Interviewer: The site centres on a glutamate in a strand of the target, a surface-adhesin protein E-like domain-containing protein from a Burkholderiaceae bacterium.

The target sequence is MRYLNLIFLVFISSNVLSASWIEVGDAIYVDVNSIKKDKGLVFYSSLENMTTMGLNSVVVTHEANCAKRQVKELNILYYGQPMGQGELVEKKTLNNIKSIEPNTKKYYAMKFACQKAK

The starting binder, a nanobody, is DVQLVESGGGVVQPGGSLRLSCVASGYTISGLAMGWYRQAPGKEREKVAHIVDSRFPAYADSAKGRFTISRDESKNTVYLQMNSLRPEDTAAYYCRASIENTPDYYWGQGTLVTVSS

The predicted pose of the binder on its target:
Amino acid sequence: MRYLNLIFLVFISSNVLSASWIEVGDAIYVDVNSIKKDKGLVFYSSLENMTTMGLNSVVVTHEANCAKRQVKELNILYYGQPMGQGELVEKKTLNNIKSIEPNTKKYYAMKFACQKAK
Amino acid sequence: DVQLVESGGGVVQPGGSLRLSCVASGYTISGLAMGWYRQAPGKEREKVAHIVDSRFPAYADSAKGRFTISRDESKNTVYLQMNSLRPEDTAAYYCRASIENTPDYYWGQGTLVTVSS
């Protein structure tokens, strides 16, 4: 039985509300509609466009501890076209916590999400 | 098509202040993410400040506490108030806009800021 596939489709459908990709730094975007706060953590999706290796955009979902400037990357989704469009080429599930360095693309994305969340 | 025109650059002494303006046309700024970038001679262009909503400005570390980005939707204008200027702030300053859900960028022509005694 494929409970994981069924749960995965349900979660994708629940998260396939219209994205609102807003540039928050040089060539890094956050989906404003993905920002939510839960148990003191902030969740958000970021996007970067790319042309390297036949991939044209990557979406990363995050769980942020805003007070510690730490982010857990949950999923990385690679798309065939810019702005998260086209075919989903590859998905990776992660669980790595990273401290966010100032003045990086990840810093701008986390800061925007933390400031927007209430 | 978004068009951006910067103004307010000039020559000031260290510790001085300048206010840059970026007037947008062809689109209302309520639908834009806007920011200020600078490029010093021989250096790569870097983000200085960004604003999506009047409540959510963001700053590079080099600008925090000295620079303030703001917007006035009634004038379709974004501002950069620069205080306590230092020689290392000498650069061409550019306004940039992007439209939600698109990969395209719109740049102004730039305005020169020189900080020297």
């Amino acid at each position: 039985m494929r409970y994981l596939n069924l749960i995965f489709l349900v979660f994708i459908s629940s998260n396939v509300l219209s994205a609102s990709w807003i540039e928050v730094g040089d060539a890094i975007y956050v989906d404003v509609n993905s920002i939510k706060k839960d148990k003191g953590l902030v969740f958000y999706s970021s996007l970067e466009n790319m042309t390297t290796m036949g991939l044209n955009s990557v979406v990363v979902t995050h769980e942020a501890n805003c007070a510690k400037r730490q982010v857990k990357e949950l999923n990385i989704l690679y798309y065939g076209q810019p702005m998260g469009q086209g075919e989903l080429v590859e998905k990776k599930t992660l669980n790595n916590i990273k401290s966010i360095e100032p003045n990086t693309k990840k810093y701008y994305a986390m800061k925007f999400a933390c400031q927007k969340a209430k | 098509d978004v068009q951006l025109v910067e103004s307010g650059g000039g020559v000031v002494q260290p510790g001085g202040s300048l206010r840059l303006s970026c007037v947008a046309s062809g689109y209302t700024i309520s639908g834009l993410a806007m920011g200020w970038y600078r490029q010093a001679p021989g250096k790569e262009r870097e983000k200085v400040a960004h604003i999506v909503d009047s409540r959510f400005p963001a700053y590079a570390d080099s600008a925090k506490g000295r620079f303030t980005i703001s917007r006035d939707e009634s004038k379709n204008t974004v501002y950069l108030q620069m205080n306590s200027l230092r020689p290392e702030d000498t650069a061409a300053y550019y306004c940039r806009a992007s439209i939600e859900n698109t990969p395209d960028y719109y740049w102004g022509q730039g305005t020169l800021v020189t900080v020297s005694s």

Both are numbered sequentially. What kind of evidence is there?

Designer: Every structure and every gain, loss or tie is computed, not measured.

Interviewer: What does F56D+Y105M do to the binder?

Designer: It ranks far lower. In the starting design, CDR2's F56 rests against target Q115 and K116, while CDR3's Y105 hydrogen-bonds to target Y29 and that central glutamate, E23. The variant has no reliable pose, and with both rings removed together, neither can be singled out.

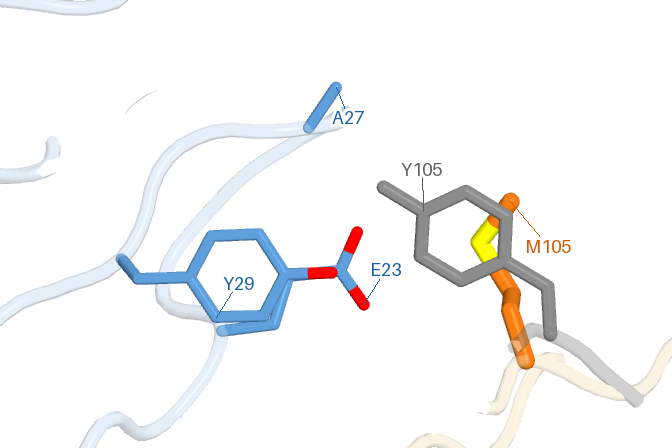
Y105M overlaid on the earlier pose near target E23, A27 and Y29, with the old side chain gray, the new one orange and target residues blue. Only one of the repeated predictions is pictured each time, with dashes for its possible hydrogen bonds; the description keeps to bonds found in a majority of the models.

Interviewer: And H50S, in CDR2?

Designer: The predicted effect is strongly negative. H50 lies against target E23 and V24 and hydrogen-bonds to the E23 backbone. Serine, probably too small to fill that space, leaves the binder's placement uncertain.

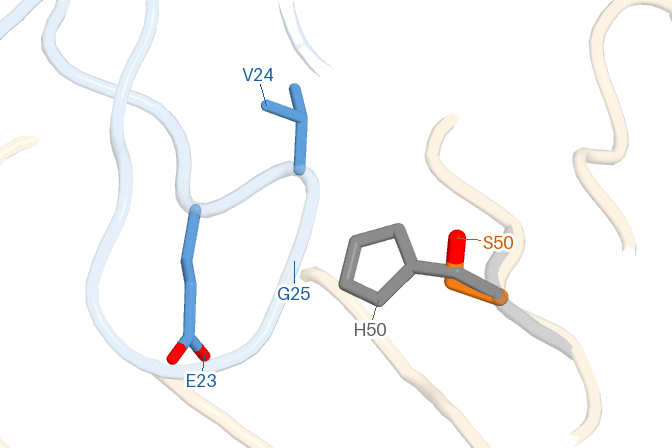
H50S overlaid on the earlier pose near target E23, V24 and G25.

Interviewer: What about N101F, in CDR3?

Designer: This ranks much lower, without a dependable pose. N101 hydrogen-bonds to the backbone of target A19 and W21, also pairing main chain to main chain with W21. Phenylalanine has no amide to offer such polar groups.

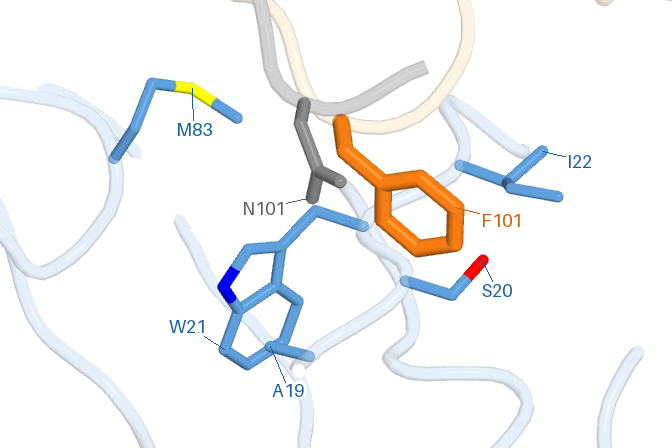
N101F overlaid on the earlier pose near target A19, S20, W21, I22 and M83.

Interviewer: How does Y105F fare?

Designer: It ranks lower, and its pose is uncertain. The ring stays but the hydroxyl goes, suggesting that the bonds to target E23 and Y29 matter.

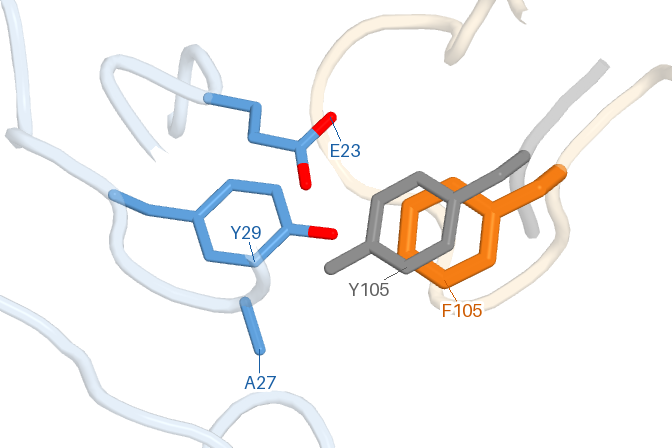
Y105F beside target E23, A27 and Y29.

Interviewer: And A33T, in CDR1?

Designer: The predicted effect is positive, making this the current lead. Alanine only grazes target I22 and E23, whereas threonine sits against E23 and hydrogen-bonds to its backbone. That apparently outweighs losing the binder's H50 and S98 bonds to E23 and its V52 contact with I22.

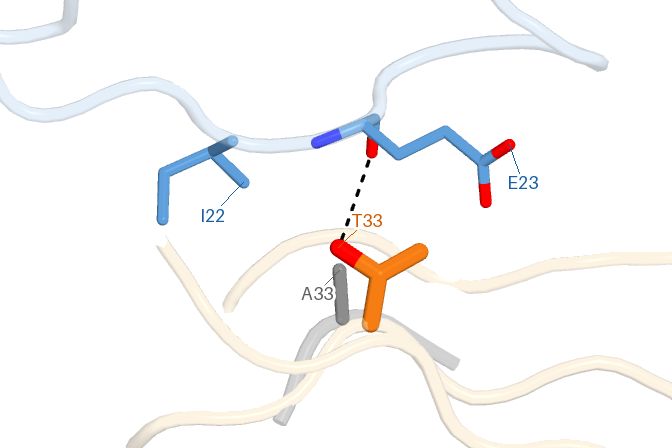
A33T beside target I22 and E23.

Interviewer: What happens with E100P, in CDR3?

Designer: The ranking is essentially unchanged, so E100 stays. Proline keeps the contact with target I22 but gives up S20, hydrogen bond included. Binder S98 regains its bond to E23, perhaps compensating.

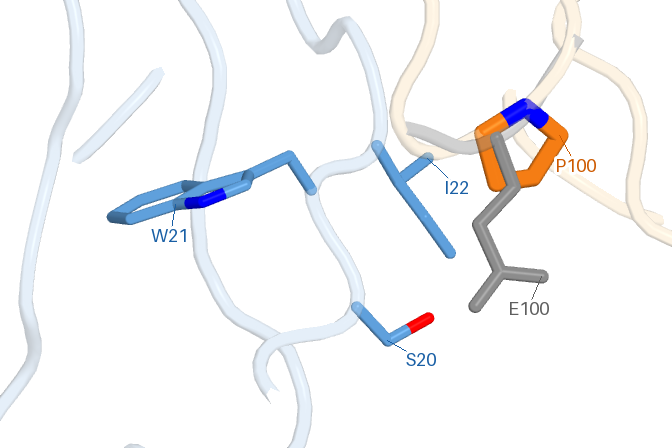
E100P beside target S20, W21 and I22.

Interviewer: What about Y105F on the current lead?

Designer: Here the predicted effect is strongly negative, with no trustworthy pose. In this lead Y105 bonds to target E23 but not Y29, which points to the hydroxyl's pairing with the carboxylate as the important feature.

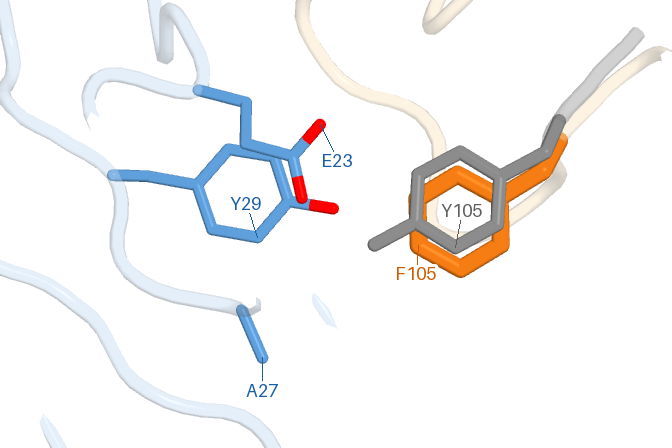
Y105F beside target E23, A27 and Y29.

Interviewer: And R55E, in CDR2?

Designer: It ranks about level and is not kept. Neither residue makes lasting contact with the target here, so the reversed charge probably has little to act on.

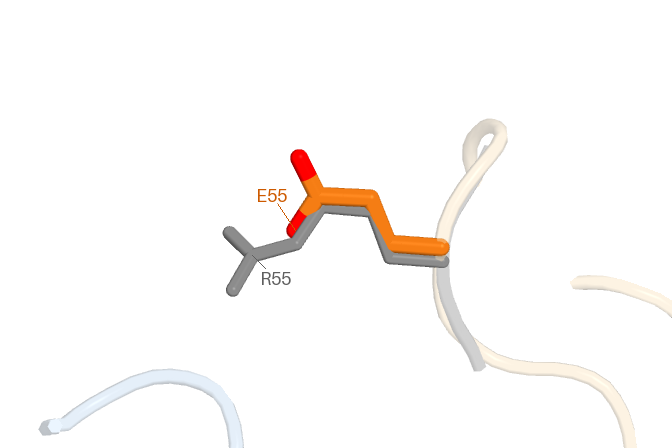
R55E, with no target residue close enough to draw.

Interviewer: What does R96Y do in CDR3?

Designer: It ranks far lower, and no convincing pose emerges. R96 forms a salt bridge with target E23, and neutral tyrosine cannot balance that negative charge.

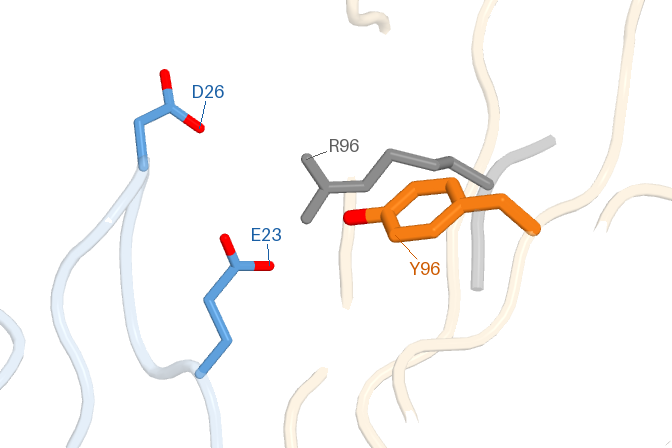
R96Y beside target E23 and D26.

Interviewer: How about N101L?

Designer: The predicted effect is large and negative, leaving the pose in doubt. Leucine is close to asparagine in size, so the likely problem with both substitutions here is a nonpolar side chain facing the backbone of target A19 and W21.

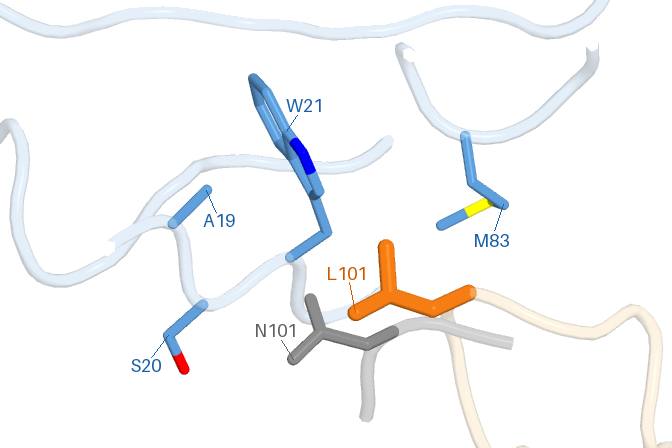
N101L overlaid on the earlier pose near target A19, S20, W21 and M83.

Interviewer: And P103N, also in CDR3?

Designer: That ranks lower. Both residues touch target M83, while elsewhere binder Y105 gains a hydrogen bond to Y29 and framework Y37 loses one to D26. This exchange does not clearly explain the drop, though proline may steady the loop and suit methionine better.

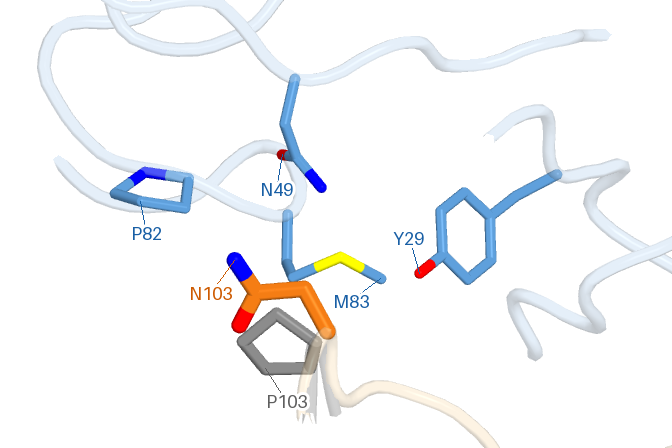
P103N beside target Y29, N49, P82 and M83.

Interviewer: What comes of T33N?

Designer: It ranks much lower, with no reliable placement. Asparagine can hydrogen-bond too, but it may be too bulky where alanine fits and threonine reaches the target's E23 backbone.

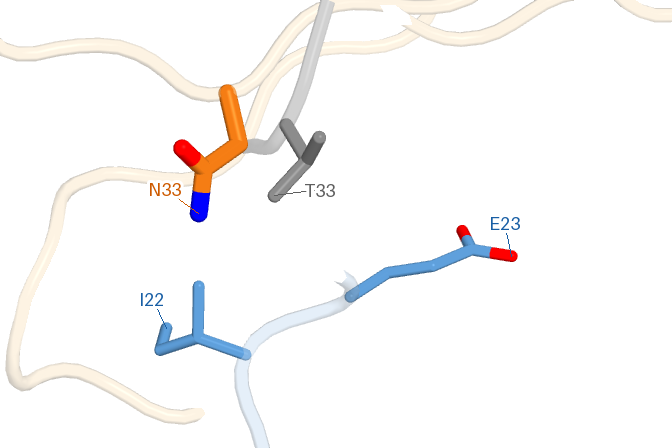
T33N beside target I22 and E23.

Interviewer: And H50M?

Designer: This ranks higher and becomes the current lead. Histidine, by now hydrogen-bonded to the backbone of target V24, gives way to a flexible chain lying along E23, G25 and D26. Binder P103 also picks up target P82. Taken with the serine result, this suggests that filling the space matters more than hydrogen bonding.

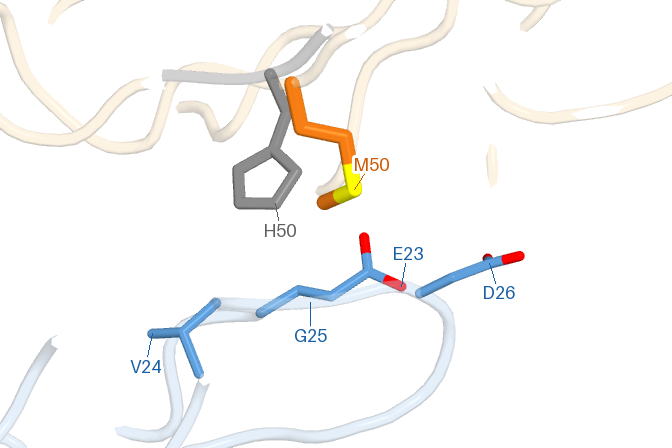
H50M beside target E23, V24, G25 and D26.

Interviewer: What about P57I+T102S?

Designer: The predicted effect is positive, and both carry forward. In CDR2, P57 only brushes target K111, and isoleucine makes no stable contact. In CDR3, threonine and serine alike just skim target Y29 and M83. Binder R55 gains a backbone hydrogen bond to Q115, so a loop may shift, but neither substitution can be credited alone.

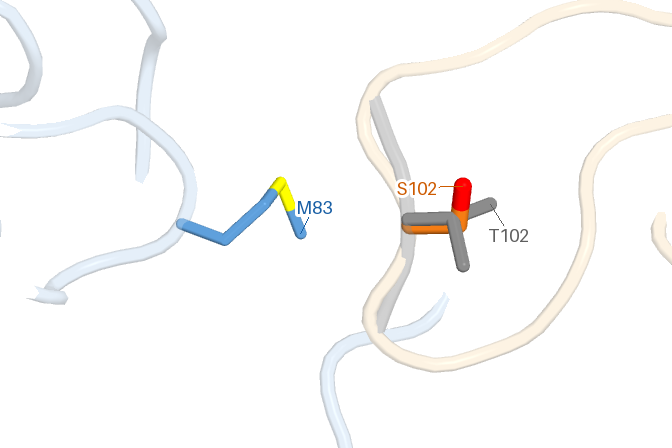
T102S beside target M83.

Interviewer: How does R55E do in this setting?

Designer: Now it ranks higher, giving a new current lead. The backbone bond to target Q115 persists, so the listed contacts do not explain the gain. With position 55 now held against that helix, a negative charge plausibly suits nearby K116 better than a positive one.

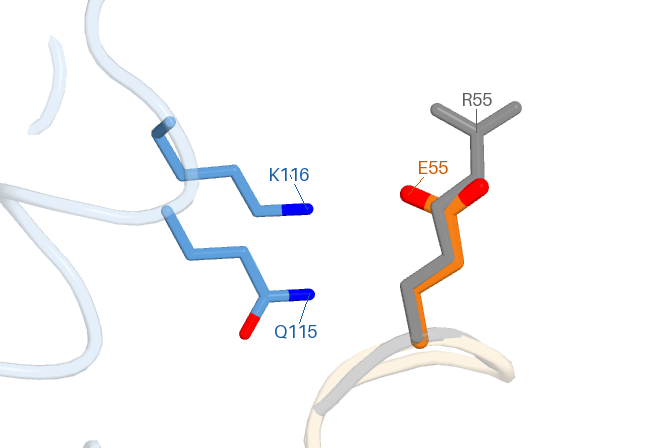
R55E beside target Q115 and K116.

Interviewer: And D53K, in CDR2?

Designer: The predicted effect is negative, so D53 stays. Aspartate forms a salt bridge with target K116, whereas lysine leans on I22. Binder Y59 gains a backbone bond to Y108, and S98 trades packing against E23 for a hydrogen bond, but these apparently cannot replace the charge pair.

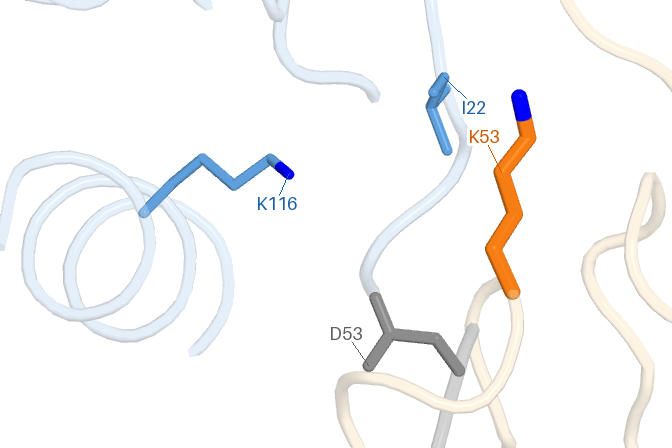
D53K beside target I22 and K116.

Interviewer: Which design comes out best overall?

Designer: A33T+H50M+R55E+P57I+T102S ranks far higher than the start, with a confidently predicted interface.

Its sequence is DVQLVESGGGVVQPGGSLRLSCVASGYTISGLTMGWYRQAPGKEREKVAMIVDSEFIAYADSAKGRFTISRDESKNTVYLQMNSLRPEDTAAYYCRASIENSPDYYWGQGTLVTVSS

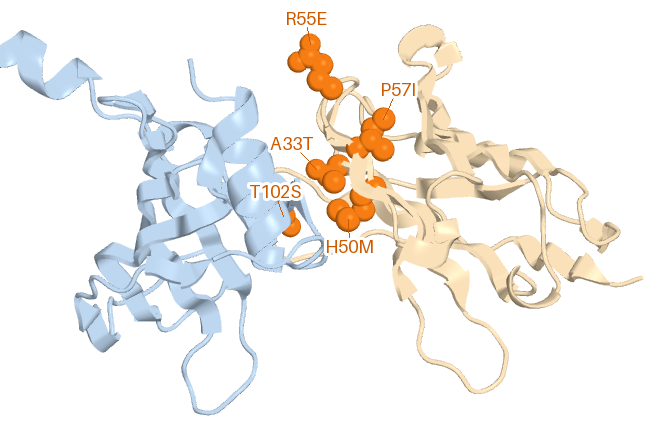
The whole final complex, with the target pale blue, the binder pale orange and side chains that differ from the start as orange spheres.

Interviewer: So what does this target want from a binder?

Designer: The predictions favor surrounding target E23. The binder supplies a positive R96 for E23 and D26, a Y105 hydroxyl for E23 and Y29, a compact T33 for the E23 backbone, and a space-filling M50 along the strand. Nearby, N101's amide suits the backbone of A19 and W21, while P103 rests on P82 and M83.

Against the target's helix, they favor acidic D53 and E55 near K116. Binder F56 lies against V24, Y108, K111 and F112, although it is never substituted alone. Framework Y37 bonds to D26, and D61 and K64 to N103. Position 100 tolerates proline.

The predictions argue against nonpolar residues at binder position 101, serine at 50, asparagine at 33 or 103, lysine at 53, and removing either the charge at 96 or the hydroxyl at 105.